Q: What is the target, and where does the binder sit?

A: The target is an acyl carrier protein from Bacillota. An 88-residue minibinder lies against a mostly helical site with both acidic and nonpolar side chains. All structures here are computed, and every verdict on binding comes from calculation rather than experiment.

Q: The target sequence is: MVFEKIKEIVVEQLGVNEEDVKIETNFIEDLGADSLDLFQVVMDLEDAFNVKVEHVENIKTVGDAVKYIESVVK

The starting binder is: SSREERALMRANDLMWRALDPAARIHALPKGERAEVARLAAEAGSLLDRFKVAVEELVGVSEDEELPRLWVRKEQTARKLHGKVVARQ

Folding the sequences together gives this model.
């Protein structure tokens, strides 16, 4: 559920295919995101889950985002 | 062309520079209104220059896809900055 919602946001914001968004997928290296893209994705995730990501630099893969969000919404 | 290349480099440089004050605002504790205002003014100036650089790129580019990408980047950067300020 968290993963699927994150995937929706990533697909919309980065304009990538759903099939390319997996737990191990790296935002910069695999999806071609720049710092602006990543910052916007993180802020969209913050809005969607009503959380704050204090250390954006720790979010490198989709799985990083999932683990962080699961840790703070449960 | 060299004009297109210079316009692209300028737009890219300004995009990166505008992110710094946005990141600083995002990291500030709530209640830092004076610093938010100062950083917002700095970011606004850089975003205005970014828009001009993107408009120059559009004007000199013969390819349609590259200018569209940078117009979208400019719109995204401005929305991001507005959101960062609004959260404070």
């Amino acid at each position: 559920m968290v993963f699927e919602k994150i995937k929706e946001i990533v697909v919309e914001q980065l304009g990538v295919n759903e099939e390319d968004v997996k737990i191990e997928t790296n935002f910069i290296e695999d999806l071609g995101a720049d710092s602006l893209d990543l910052f916007q994705v993180v802020m969209d995730l913050e809005d969607a889950f009503n959380v704050k990501v204090e250390h954006v630099e720790n979010i490198k893969t989709v799985g990083d985002a999932v683990k962080y969000i699961e840790s703070v919404v449960k | 062309s060299s004009r297109e290349e210079r316009a692209l480099m300028r737009a890219n440089d300004l995009m990166w520079r505008a992110l710094d004050p946005a990141a600083r605002i995002h990291a500030l504790p709530k209640g830092e209104r004076a610093e938010v205002a100062r950083l917002a003014a700095e970011a606004g100036s850089l975003l205005d220059r970014f828009k001009v650089a993107v408009e120059e790129l559009v004007g000199v580019s013969e390819d349609e896809e590259l200018p569209r990408l940078w117009v979208r980047k400019e719109q995204t950067a401005r929305k991001l900055h507005g959101k960062v300020v609004a959260r404070q």

What happens with the binder mutations p.Leu80Ser and p.Arg87Trp?

A: Both lie in helix 3. Leu80 rests against target Phe39 and Met43, while Arg87 contacts Met43, hydrogen-bonds to its backbone and forms salt bridges with target Glu46 and Asp47. The pair is computed to be unfavorable, so the start remains the incumbent. No reliable bound arrangement emerges; lost nonpolar contact, lost charge pairing or both could be responsible.

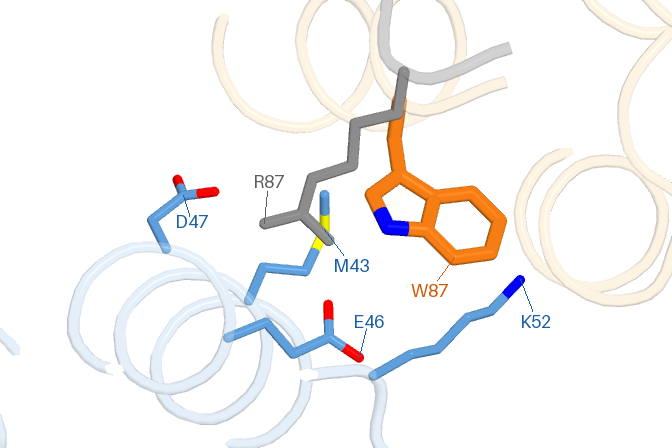
The p.Arg87Trp variant is overlaid on the earlier pose near target Met43, Glu46 and Asp47, with the old side chain gray, the new one orange and target residues blue. Only one of the repeated predictions is pictured each time, with dashes for its possible hydrogen bonds; only those that persist from model to model count as bonds in the text.

Q: What about p.Lys83Trp with p.Arg87His?

A: Like Arg87, Lys83 in helix 3 touches target Met43 and pairs with Asp47. These mutations are predicted to diminish binding. The binder's placement is uncertain, but removing positive charge beside an acidic patch is a plausible cause.

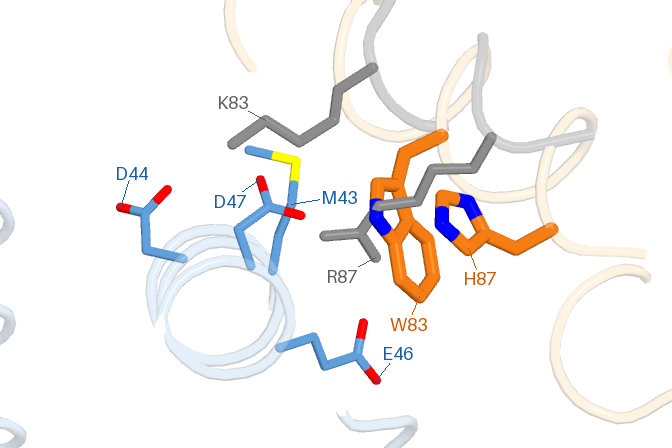
Mutations p.Lys83Trp and p.Arg87His appear with target Met43, Asp44, Glu46 and Asp47.

Q: And p.Ala23Glu with p.Leu28Phe?

A: Ala23 in helix 1 grazes target Phe39, and the loop residue Leu28 grazes target Lys52. Predicted binding is essentially unchanged, and the incumbent stays. Glu23 leans on Phe39, while Phe28 finds no lasting contact. Binder His26 gains target Met43 but binder Val84 loses Phe39, so the shifts may cancel.

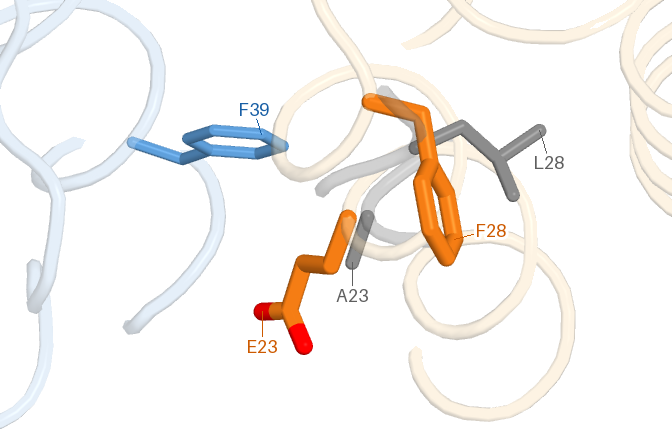
Mutations p.Ala23Glu and p.Leu28Phe are shown with target Phe39.

Q: What does p.Met15Lys do alone?

A: Met15 in helix 1 lies against target Leu36. The mutation is computed to be neutral and is not kept. Lys15 exchanges that contact for a salt bridge to target Asp34, perhaps an even trade, and binder Val84 again loses target Phe39.

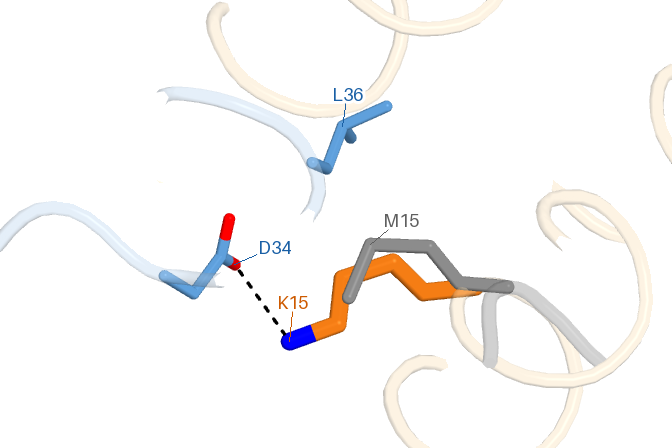
Mutation p.Met15Lys is shown beside target Asp34 and Leu36.

Q: How about p.Met15Ala with p.Leu19Trp?

A: Met15 touches target Leu36, and Leu19, a helical turn along, touches target Ser35 and Leu36. This design is computed to be unfavorable and has no dependable pose. Alanine may be too short, or tryptophan too bulky against the target helix.

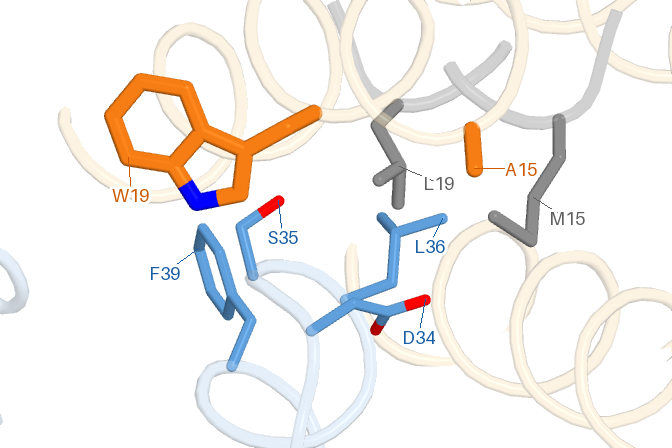
Mutations p.Leu19Trp and p.Met15Ala appear with target Asp34, Ser35, Leu36 and Phe39.

Q: And p.Ala22Met with p.Ala77Thr?

A: Ala22 in helix 1 brushes target Phe39; Ala77 in helix 3 sits against target Leu36. Predicted binding stays level, and neither mutation is kept. Met22 and Thr77 make much the same contacts as the alanines, which may be why.

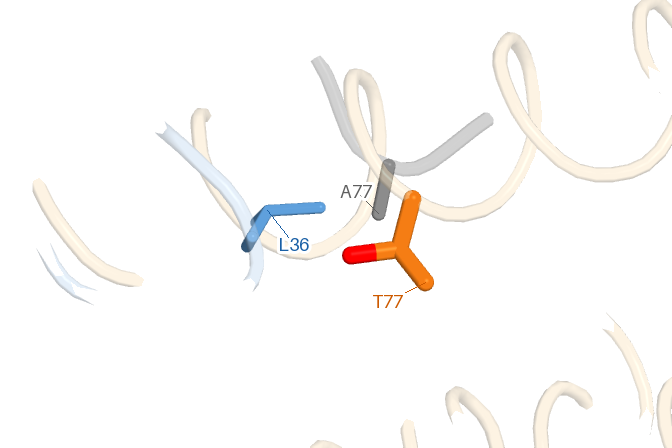
Mutation p.Ala77Thr is shown beside target Leu36.

Q: What comes of p.Trp16Asp with p.Ala23Ile?

A: In helix 1, Trp16 lies on target Ser35 and Ala23 just reaches target Phe39. The pair is predicted to boost binding greatly, and this design becomes the incumbent. Asp16 only skims Ser35, Ile23 settles against Phe39, and binder His26 gains packing with target Lys52. A branched nonpolar side chain probably suits the aromatic ring, though neither mutation can be credited alone.

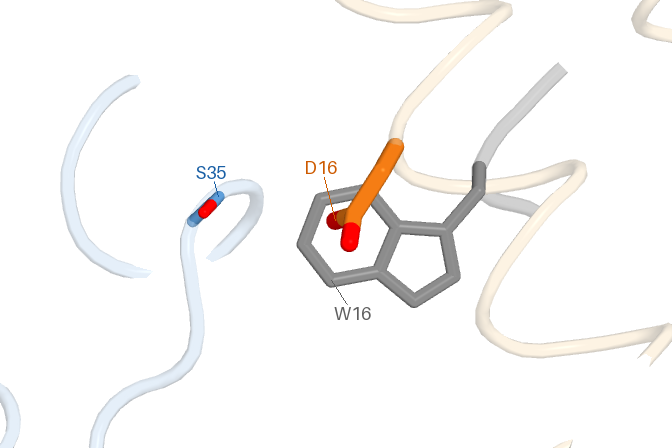
Mutation p.Trp16Asp is shown beside target Ser35.

Q: What about p.Thr76Phe with p.Val84Ile?

A: In helix 3, Thr76 touches target Leu36, and Val84 touches target Phe39 and Met43. The design is computed to be neutral and is set aside. Those contacts persist, Phe76 adds target Gln40, and binder Leu80 reaches Leu36. Binder Lys83 loses its salt bridge to target Asp47, possibly offsetting the gains.

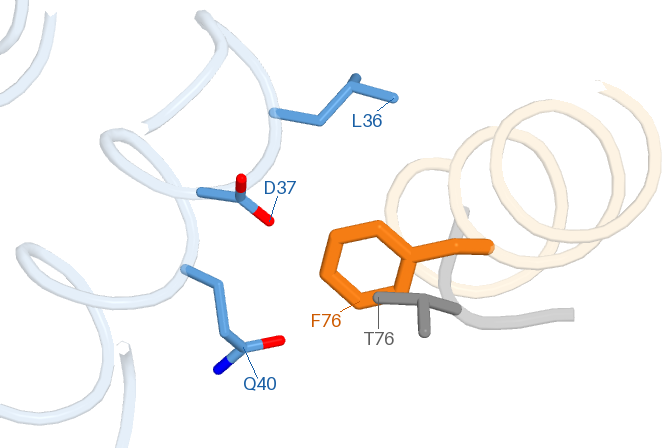
Mutation p.Thr76Phe appears with target Leu36, Asp37 and Gln40.

Q: And p.Asn12Lys with p.His26Tyr?

A: Both are in helix 1, where Asn12 has no persistent target contact. His26 nestles among target Phe39, Glu46 and Lys52, with a hydrogen bond to Glu46 and a backbone hydrogen bond to Lys52. The pair is predicted to diminish binding. Lys12 stays unengaged, while Tyr26 keeps those contacts, touches target Val56 and hydrogen-bonds to the backbone of target Val53. The contacts do not explain the decline.

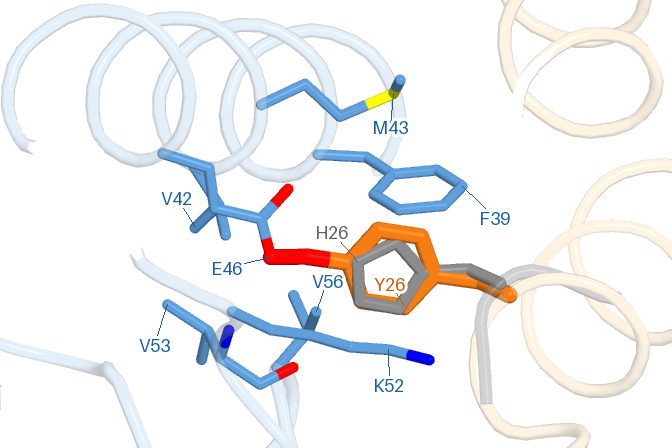
Mutation p.His26Tyr is shown among target Phe39, Glu46, Lys52, Val53 and Val56.

Q: How does p.Met15Lys fare alongside p.Lys79Met?

A: Met15 now touches target Asp34 and Leu36, while Lys79 in helix 3 has no regular target partner. The pair is computed to be favorable, and both join the incumbent. Lys15 keeps that packing and adds a salt bridge to Asp34; Met79 grazes target Gln40. Binder Leu19 gains target Phe39, and binder Leu80 shifts from target Phe39 and Met43 to Gln40. Charge pairing without lost packing may help, but p.Met15Lys alone is neutral in the starting design, so Met79 or the changed background may matter.

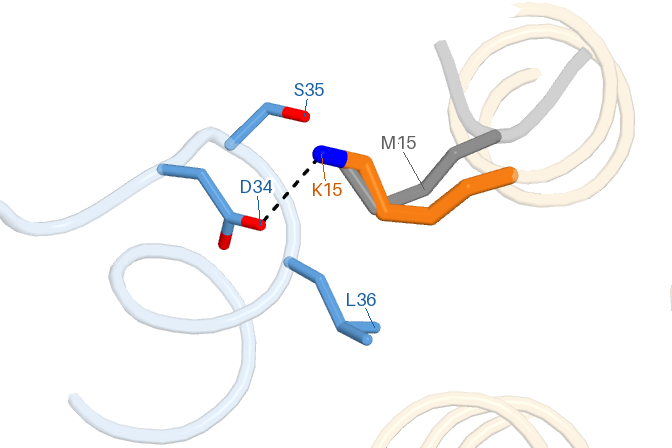
Mutation p.Met15Lys appears with target Asp34, Ser35 and Leu36.

Q: What about p.Leu19Trp with p.His26Tyr?

A: Leu19 touches target Ser35, Leu36 and Phe39, and His26 meets target Phe39, Glu46 and Lys52. The design is predicted to diminish binding sharply, and no trustworthy pose results. Larger rings may crowd the interface. Each mutation also appears in an earlier unfavorable pair, but neither is isolated.

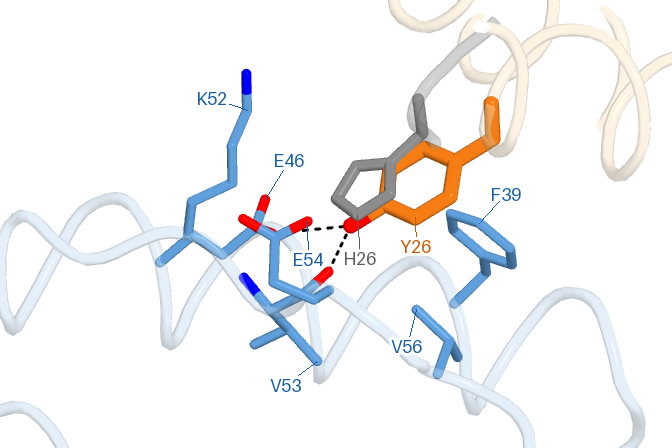
Mutation p.His26Tyr is shown with target Phe39, Glu46, Lys52 and Val56.

Q: And p.Ala77Met?

A: Ala77 sits against target Leu36. The mutation is predicted to boost binding and is carried forward. Met77 has the same partner, so the gain may reflect a long, flexible side chain fitting around Leu36 more closely than alanine or the short, branched threonine.

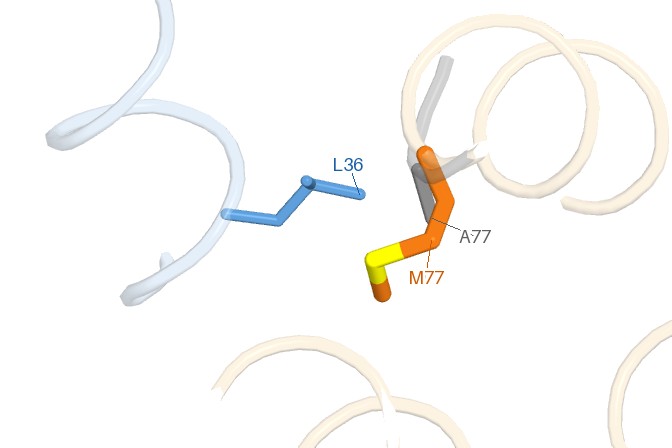
Mutation p.Ala77Met is shown beside target Leu36.

Q: What happens with p.Lys15Glu and p.Leu19Lys?

A: Lys15 pairs with target Asp34 and touches Leu36, while Leu19 covers target Ser35, Leu36 and Phe39. The design is computed to be strongly unfavorable. Its contacts cannot be assigned with confidence, but Glu15 may repel Asp34, and Lys19 would bring charge into a largely nonpolar spot.

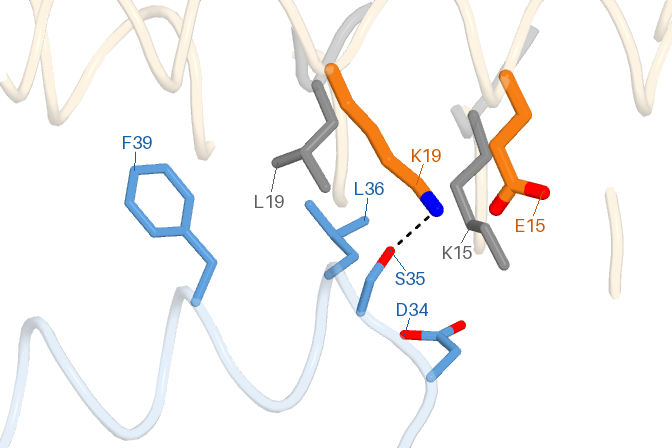
Mutations p.Leu19Lys and p.Lys15Glu appear with target Asp34, Ser35, Leu36 and Phe39.

Q: And p.Leu19Val with p.Lys73Leu?

A: Leu19 covers that same patch, and Lys73 in helix 3 forms a salt bridge with target Asp34 and touches Leu36. The pair is predicted to diminish binding greatly, leaving the pose unresolved. Valine's shorter reach and the missing positive charge are both plausible causes.

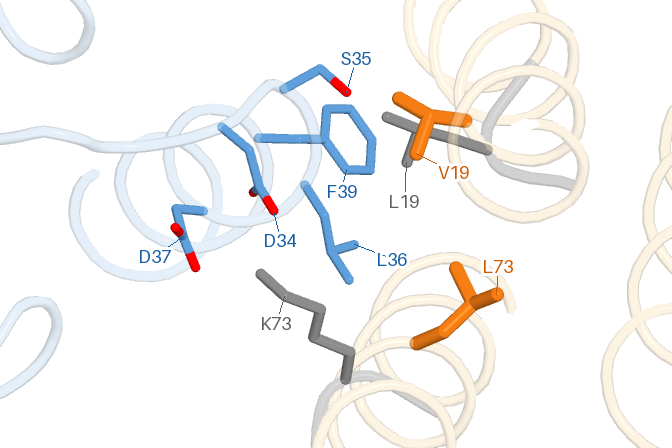
Mutations p.Leu19Val and p.Lys73Leu appear with target Asp34, Leu36, Asp37 and Phe39.

Q: What does p.His26Glu do?

A: His26 lies against target Phe39, Glu46 and Lys52, hydrogen-bonding with Glu46 and Lys52. This single mutation is computed to be highly unfavorable. Glu26 keeps Phe39 but loses the hydrogen bonds and puts negative charge near Glu46. Binder Leu28 also loses its backbone hydrogen bond to Lys52. Repulsion and lost hydrogen bonding probably act together.

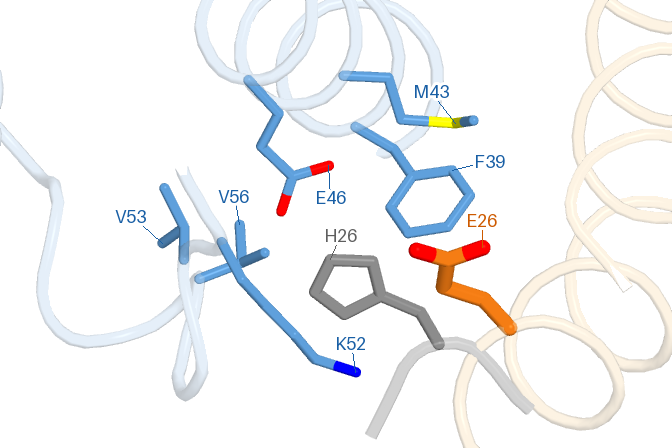
Mutation p.His26Glu is shown among target Phe39, Met43, Glu46 and Lys52.

Q: How about p.Leu19Val with p.Lys73Glu?

A: Leu19 touches target Ser35, Leu36 and Phe39; Lys73 engages target Asp34 and Leu36. The design is predicted to diminish binding steeply. Val19 keeps Ser35 and Leu36 but not Phe39, which binder Ala22 and Leu80 now contact. Glu73 loses the salt bridge and sits near the like-charged target Asp37. Repulsion and reduced packing at position 19 may both contribute.

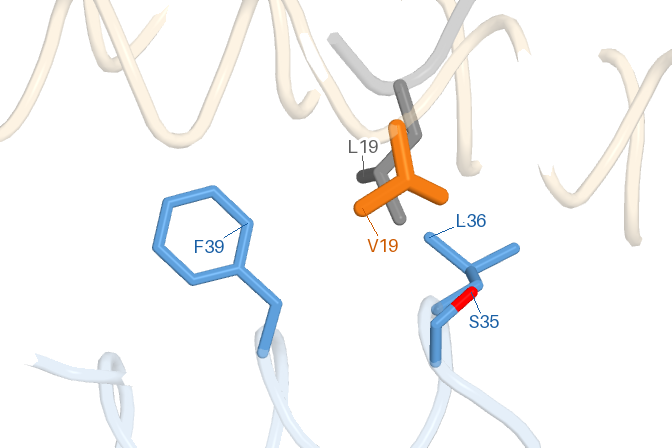
Mutation p.Leu19Val appears with target Ser35, Leu36 and Phe39.

Q: And p.Met77Gly with p.Arg87Val?

A: Met77 rests on target Leu36, and Arg87 engages target Met43, Glu46 and Asp47. The pair is computed to be unfavorable. Gly77 hardly reaches Leu36, Val87 has no stable partner, and binder Lys83 and Val84 lose Met43, although binder His26 gains it. Helix 3 probably suffers from the lost packing and salt bridges, and glycine may also loosen it.

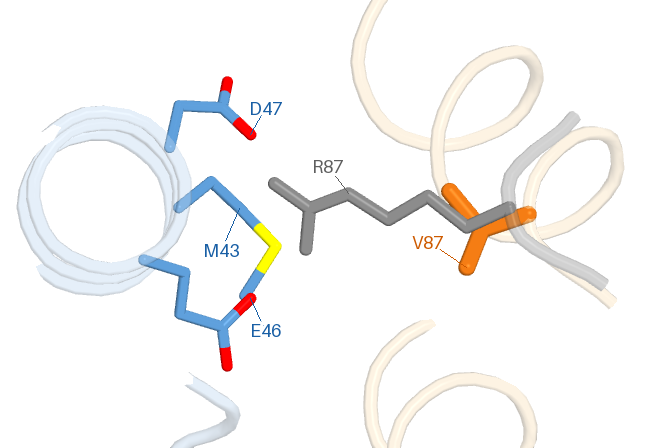
Mutation p.Arg87Val is shown with target Met43, Glu46 and Asp47.

Q: Which design is best overall?

A: The one carrying p.Met15Lys, p.Trp16Asp, p.Ala23Ile, p.Ala77Met and p.Lys79Met. It is predicted to bind far better than the start, with a confidently modelled interface in which binder Asp16 hydrogen-bonds to target Ser35.

Its sequence is: SSREERALMRANDLKDRALDPAIRIHALPKGERAEVARLAAEAGSLLDRFKVAVEELVGVSEDEELPRLWVRKEQTMRMLHGKVVARQ

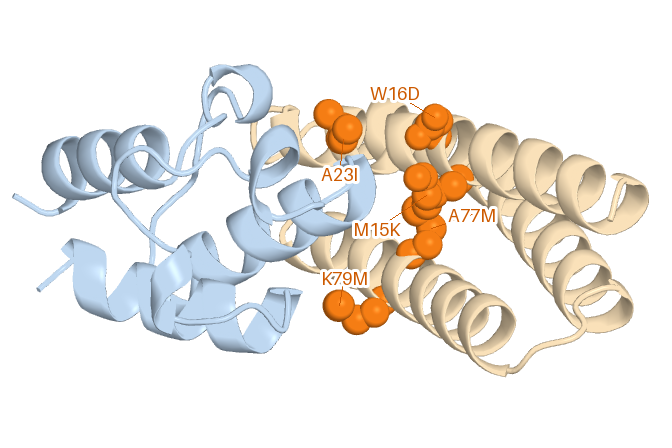
The whole final complex shows the target in pale blue and the binder in pale orange, with side chains that differ from the start as orange spheres.

Q: What does this target want from a binder?

A: The predictions favor a nonpolar center flanked by positive charge. Binder Leu19, Ile23, Met77 and Val84 supply nonpolar side chains over target Leu36, Phe39 and Met43. At one end, binder Lys15 and Lys73 pair with target Asp34; at the other, binder Lys83 and Arg87 meet the patch of target Asp44, Glu46 and Asp47. Histidine suits binder position 26, where it both packs and hydrogen-bonds.

They disfavor acidic residues at binder positions 15, 26 and 73, removal of the flanking positive charges, and replacement of Leu19 with anything bulkier, shorter or charged. Extra contacts alone, as with binder Tyr26, do not assure a predicted gain. The clearest evidence is for methionine at 77 and against glutamate at 26, since the other preferences rest on paired mutations or modelled contacts.